Interviewer: The target is sulfite reductase from Rhodobacterales: MPRRFTPKVVTANDLLLGDVVWQTADNSWTRNISEAEYLDDEDTANARLSQAESQQSVIVGAYLADAKLGDNGPEPTHFREEFRVSGPSTYANAQQAEASNV

The starting design is an 83-residue minibinder: SELRRRRYPALLRALRQIKGELAIDPDERFQKRFLEVVEKLAELSDEARREAIRILREALNIVDDEQFRRQIRSHIRAYEALQ

Folding the sequences together gives this model.
Amino acid sequence: MPRRFTPKVVTANDLLLGDVVWQTADNSWTRNISEAEYLDDEDTANARLSQAESQQSVIVGAYLADAKLGDNGPEPTHFREEFRVSGPSTYANAQQAEASNV
Amino acid sequence: SELRRRRYPALLRALRQIKGELAIDPDERFQKRFLEVVEKLAELSDEARREAIRILREALNIVDDEQFRRQIRSHIRAYEALQ
């Protein structure tokens, strides 16, 4: 049985800060997964990953992560991706720490 | 240099996360990702290379795939030869 394509986002780690980032539609990198480009077409997803892989000066470890489209944008679908969203090296934890210190 | 000093903690943070991800799903895509980041860390300095060796040894306690284990051991041997 062939493996069917499931929707994706491109994710990586920032090369300067080391935290989790997601690729936006305009080739920038966001720390909020809800702003990521939602990719529901396999050829598009592969092309976007190739674009991310060309940005080796700003990010590292790019790959296609499963995602679903929620009310406020892309959301994680797997334990691995949920771990990236909620782990200690994530944007949310950095944001929370910053808010506490302001 | 200042750039290498700033990149060391960032690459180390990323690598520790990626090593944890191998325990969840060690497919070839994530194996390549792990080795890519190890290589970037090891290029920064002698200290970073020593830390990369430590992390590679830790990964051997996680990874069961023999081909990937051979790649890890090969990296360790190469880096140790530069000591």
């Amino acid at each position: 049985m062939p493996r069917r394509f499931t929707p994706k986002v491109v994710t990586a780690n920032d090369l300067l800060l080391g935290d989790v980032v997601w690729q936006t539609a305009d080739n920038s990198w966001t720390r909020n997964i809800s702003e990521a480009e939602y990719l529901d077409d396999e050829d598009t997803a592969n092309a976007r990953l190739s674009q991310a892989e060309s940005q080796q000066s700003v990010i590292v470890g790019a790959y296609l992560a499963d995602a679903k489209l929620g009310d406020n944008g892309p959301e994680p679908t797997h334990f691995r991706e949920e771990f990236r969203v909620s782990g200690p090296s994530t944007y949310a934890n950095a944001q929370q720490a910053e808010a506490s210190n302001v | 240099s200042e750039l290498r000093r700033r990149r060391y903690p960032a690459l180390l943070r990323a690598l520790r996360q990626i090593k944890g991800e191998l325990a969840i799903d060690p497919d070839e895509r994530f194996q390549k990702r792990f080795l890519e980041v190890v290589e970037k860390l090891a290029e920064l300095s002698d200290e970073a290379r020593r830390e990369a060796i430590r992390i590679l040894r830790e990964a051997l306690n996680i990874v069961d795939d023999e081909q990937f284990r051979r790649q890890i051991r090969s990296h360790i041997r190469a880096y140790e030869a530069l000591q």

How does it sit?

Designer: Every structure here, and every gain, loss or tie, is computed rather than measured. The binder's first helix runs from the target's Leu15–Leu17 loop to its Phe79, Arg80 and Arg84. The following loop meets target Arg80, and the second helix lies across target Val60, Gly61 and Tyr63. This design is our first template, meaning the best so far.

Interviewer: Would I24L disrupt binding?

Designer: No, predicted binding looks undisturbed, and the template stays. Ile24, in the binder's first helix, rests on target Phe79 and Arg80. Leucine only grazes them, while binder Leu11 gains a contact with target Val60, perhaps compensating.

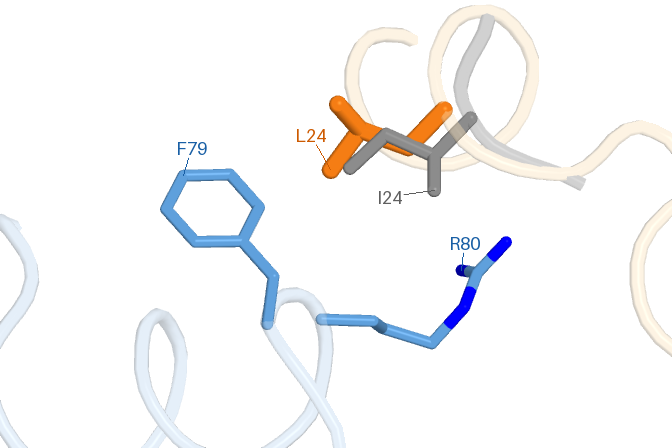
I24L beside target Phe79 and Arg80, with the old side chain gray, the new one orange and target residues blue. Only one of the repeated predictions is pictured each time, with dashes for its possible hydrogen bonds; the discussion ignores those that don't recur across predictions.

Interviewer: If the template acquires Q17Y and R33L, which way does binding move?

Designer: Downward, the predictions say. Binder Gln17 and Arg33, one on each contacting helix, both hydrogen-bond to target Asn13, and Arg33 also engages target Gly61 and Tyr63. The variant has no reliable placement, and neither swap can be blamed alone.

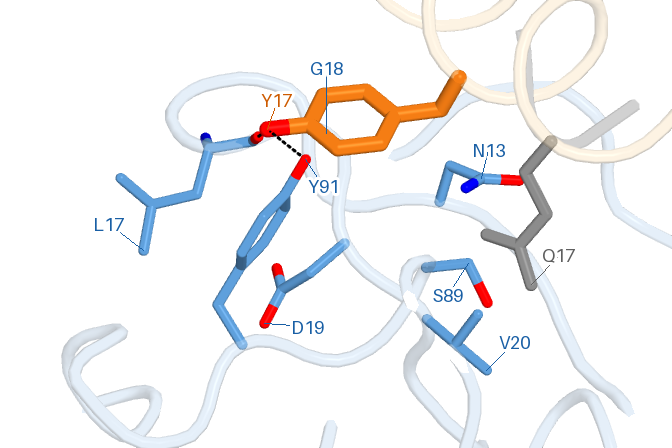
Q17Y with target Asn13, Val20 and nearby residues.

Interviewer: Where does R33E stand relative to the template?

Designer: Behind it in predicted binding. Binder Arg33 sits near the target's positive Arg84, so glutamate might seem suitable, yet no dependable pose emerges. Arginine's reach and hydrogen bonding may outweigh the repulsion.

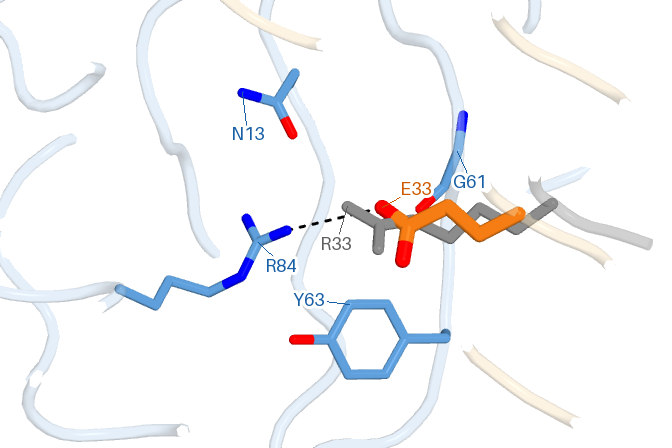
R33E with target Asn13, Gly61, Tyr63 and Arg84.

Interviewer: Is L11F with R29Y favourable or unfavourable?

Designer: Unfavourable, as modelled. Binder Leu11 touches target Leu15, while Arg29, on the binder's second helix, meets target Tyr63 and hydrogen-bonds to the Leu64 backbone. The aromatic pair leaves the pose uncertain, so the cause is unclear.

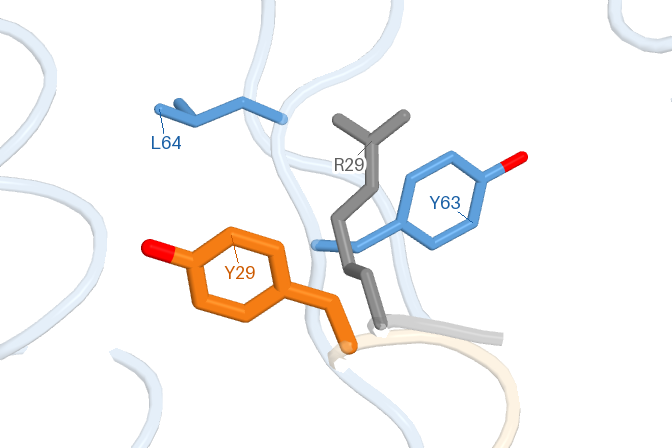
R29Y laid onto the template's pose, beside target Tyr63 and Leu64.

Interviewer: Is binding lost with R29E?

Designer: No, a gain is predicted, and this becomes the template. Glutamate loses that backbone bond and hardly reaches target Tyr63, while binder Gln17 trades its bond to target Asn13 for packing against Val20 and Phe83. A negative charge may better suit a surface bearing target Arg80 and Arg84.

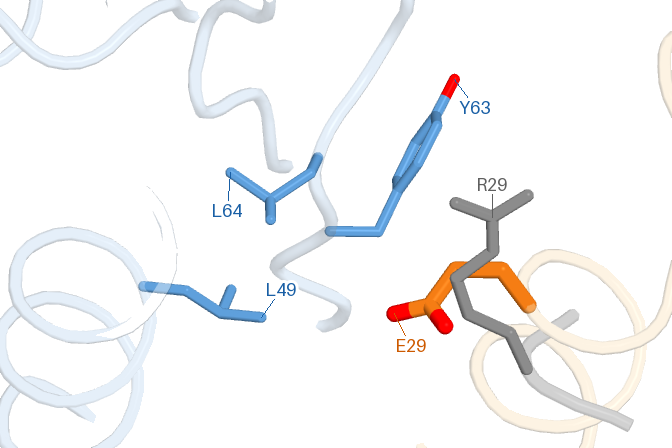
R29E with target Leu49, Tyr63 and Leu64.

Interviewer: Would D25N with D27S disrupt binding?

Designer: Yes, severely, by prediction. In the binder's loop, Asp25 makes a backbone hydrogen bond to target Arg80, and Asp27 forms a salt bridge with it. With both charges gone there is no trustworthy pose, suggesting that the loop's acidity matters.

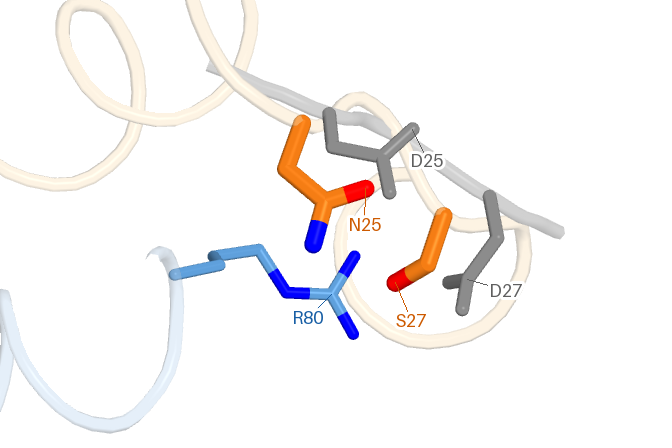
D25N and D27S laid onto the template's pose, beside target Arg80.

Interviewer: Suppose the template takes R33E and E36Y. Where does binding go?

Designer: Sharply downward, in the model. Binder Arg33 lies against target Gly61 and Tyr63, whereas binder Glu36 only brushes Gly61. The variant cannot be placed reliably. R33E already hurt alone, but the tyrosine's share is unknown.

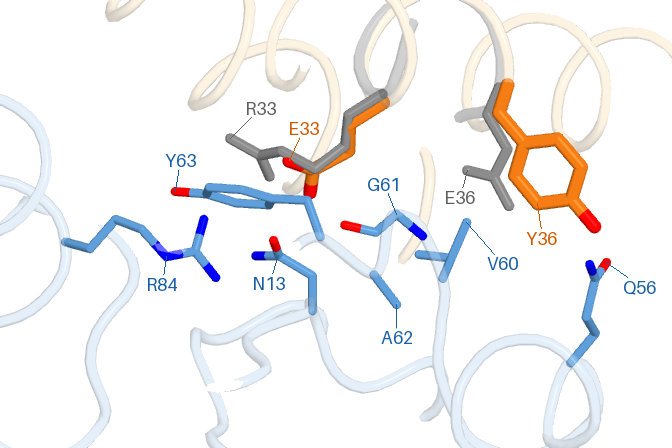
R33E and E36Y laid onto the template's pose, near target Val60, Gly61 and Tyr63.

Interviewer: Where does R16G with K40R stand?

Designer: Level with the template in predicted binding, so it isn't adopted. Glycine gives up binder Arg16's contact with target Pro88. Binder Lys40 touches target Val60 and hydrogen-bonds to Gln56; arginine bonds to that glutamine's backbone instead. Backbone bonds to target Ser89 and Arg80 also disappear, at no evident net cost.

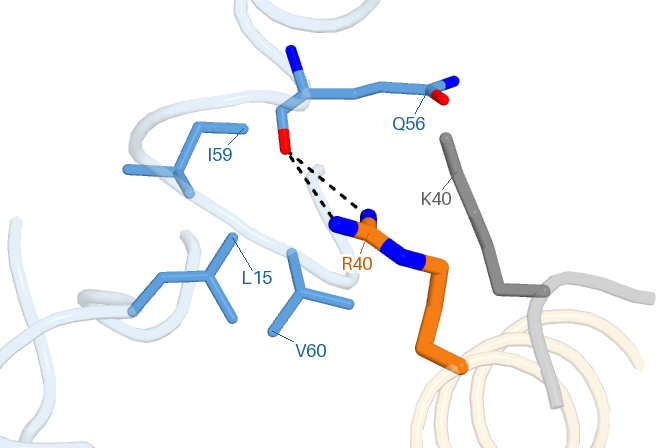
K40R with target Leu15, Gln56, Ile59 and Val60.

Interviewer: State whether F30V is favourable or unfavourable.

Designer: Strongly favourable, as computed, and it becomes the template. At this position on the binder's second helix, both residues lean on target Arg80, so the contacts don't explain the gain. Perhaps the smaller valine leaves that arginine more room.

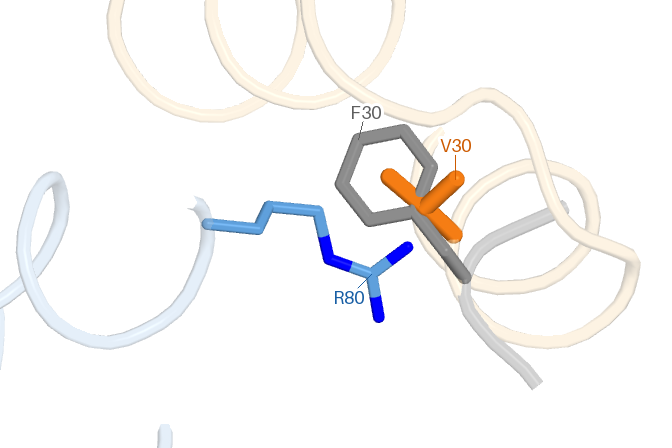
F30V beside target Arg80.

Interviewer: Is binding lost with E21D?

Designer: Yes, predicted binding declines steeply. Glu21, on the binder's first helix, fits against target Arg80, Phe83 and Arg84, forming a salt bridge with the last. Aspartate keeps the charge but is one carbon shorter and yields no settled pose, so reach probably matters.

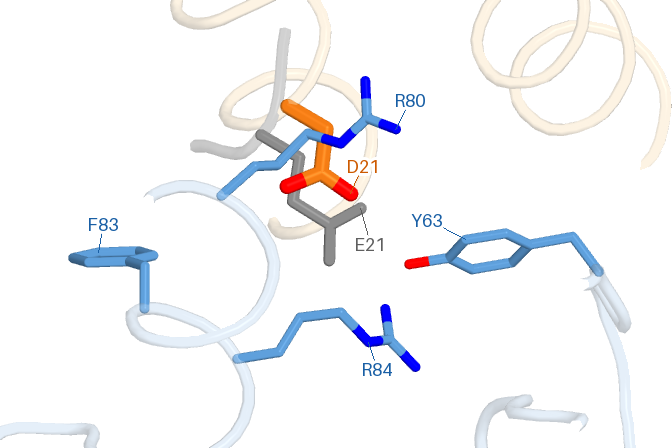
E21D with target Tyr63, Arg80, Phe83 and Arg84.

Interviewer: Would A10L disrupt binding?

Designer: Yes, a large loss is expected. Ala10, on the binder's first helix, touches target Leu17, and leucine extends that to Leu15 and Leu16. Despite the added hydrophobic contact, its bulk may shift the helix: binder Arg13 loses a backbone bond to target Ser89 and pairs with target Asp19.

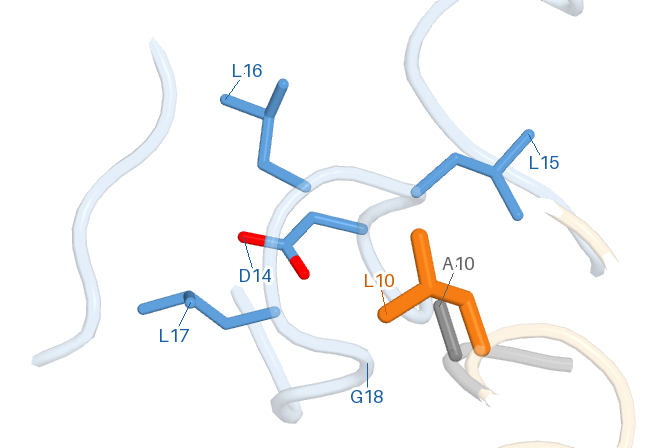
A10L beside target Asp14 through Gly18.

Interviewer: If the template acquires R13Q and K40R, which way does binding move?

Designer: Upward, by prediction, and both swaps join the template. Binder Gln13 keeps arginine's contact with target Gly18 but drops the hydrogen bonds to Leu17 and Ser89. Binder Arg40 exchanges lysine's packing on target Val60 for a bond to the Gln56 backbone. Neither swap appears alone, so the credit stays with the pair.

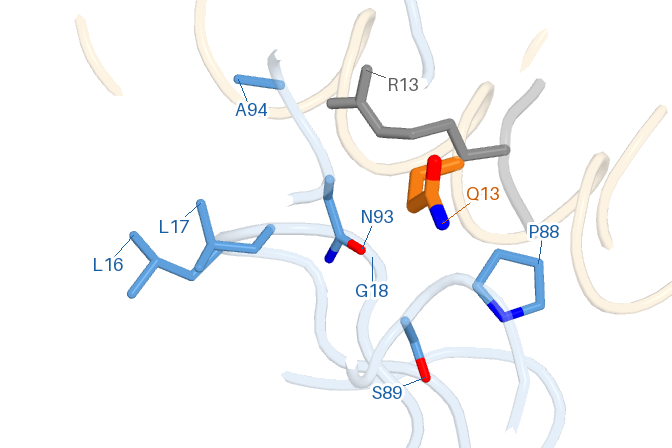
R13Q with target Leu17, Gly18, Ser89 and their neighbours.

Interviewer: How does E29Q compare with the template?

Designer: Level in modelled binding, so binder Glu29 stays. By now it touches target Tyr63 and forms a salt bridge with target Arg80. Glutamine keeps only the tyrosine contact, but binder Asp25 picks up a bridge to Arg80, possibly covering the loss.

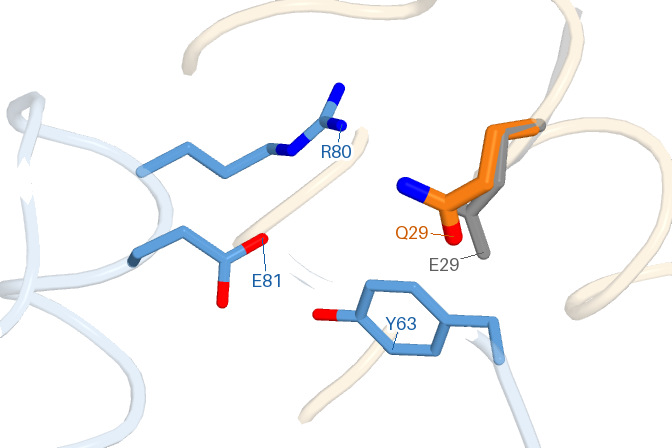
E29Q with target Tyr63, Arg80 and Glu81.

Interviewer: Is R33T favourable or unfavourable?

Designer: Very unfavourable, in the predictions. Threonine still touches target Gly61 and Tyr63 and removes a positive charge near target Arg80 and Arg84, so the contacts offer no clear explanation. Arginine's long side chain may cover this strand better.

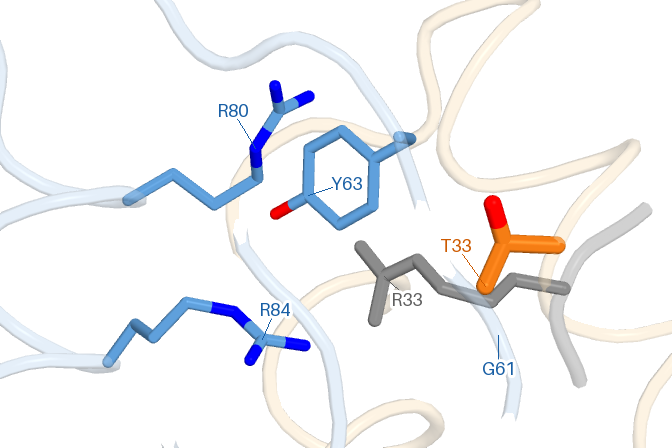
R33T with target Gly61, Tyr63, Arg80 and Arg84.

Interviewer: Is binding lost with E21Y?

Designer: Yes, computed binding falls a long way, with no credible pose. Tyrosine cannot reproduce binder Glu21's salt bridge to target Arg84, and its ring may crowd the site. Together with E21D, this suggests that both charge and length count.

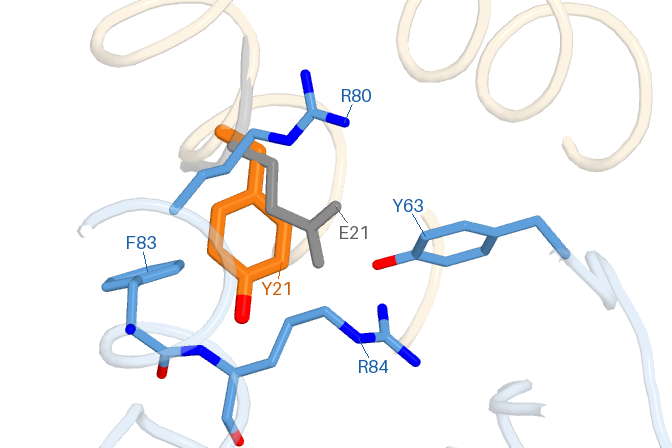
E21Y laid onto the template's pose, near target Arg80, Phe83 and Arg84.

Interviewer: Would A10M with R33S disrupt binding?

Designer: Yes, the predicted loss is large and the pose unresolved. Binder Ala10 nestles against target Leu15 and Leu17, and binder Arg33 covers target Gly61 and Tyr63. Enlarging the first and shortening the second each echo earlier losses, but their effects can't be separated here.

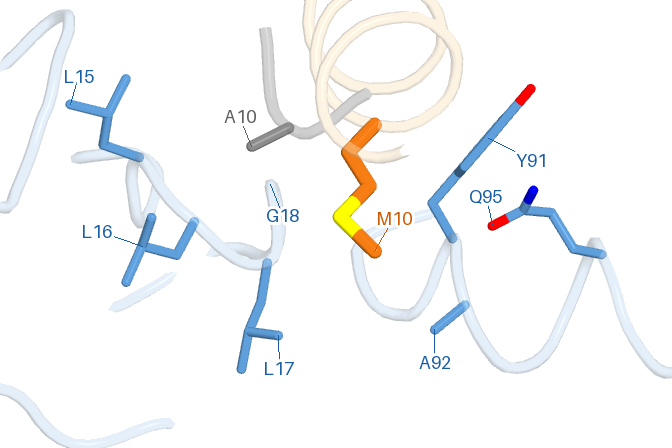
A10M beside target Leu15 through Gly18.

Interviewer: And if the template takes A10Q, where does binding go?

Designer: Far downward, as modelled. Glutamine keeps alanine's partners, adds target Leu16 and Gly18, and hydrogen-bonds to the Leu16 backbone. Since polar and hydrophobic replacements both fare poorly, size is the likelier problem.

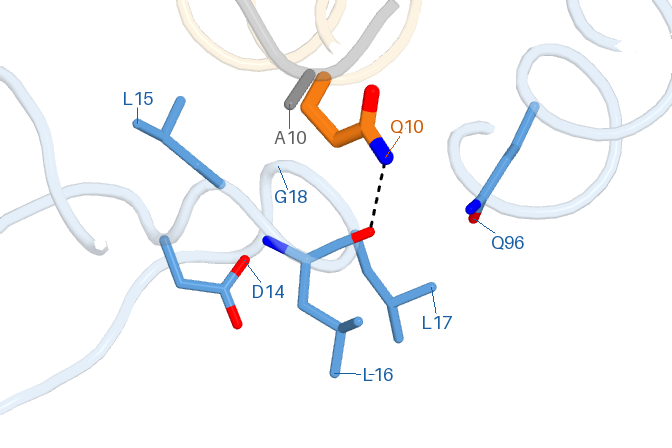
A10Q with target Asp14 through Gly18, and Gln96.

Interviewer: Which design ranks best overall?

Designer: The one carrying R13Q, R29E, F30V and K40R, which has a confidently modelled interface and is predicted to bind far better than the start: SELRRRRYPALLQALRQIKGELAIDPDEEVQKRFLEVVERLAELSDEARREAIRILREALNIVDDEQFRRQIRSHIRAYEALQ

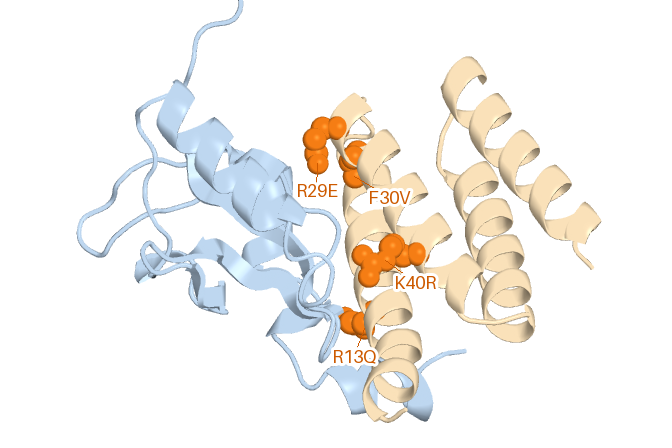
The whole final complex, with the target pale blue, the binder pale orange and side chains that differ from the start as orange spheres.

Interviewer: What does this target want from a binder?

Designer: The predictions favour acidic residues facing target Arg80 and Arg84: glutamate specifically at binder position 21, and the loop's Asp25 and Asp27, judged as a pair. Nearby on the binder, position 29 takes glutamate or glutamine, 30 prefers valine to phenylalanine, and 24 accepts isoleucine or leucine.

They also favour a small alanine at binder position 10 against the target's leucine loop, and arginine at 33 over target Gly61 and Tyr63, despite the like charges nearby. Binder Gln13 and Arg40 help in combination. Avoid enlarging position 10, shortening or neutralising 21, removing both loop charges, or replacing Arg33.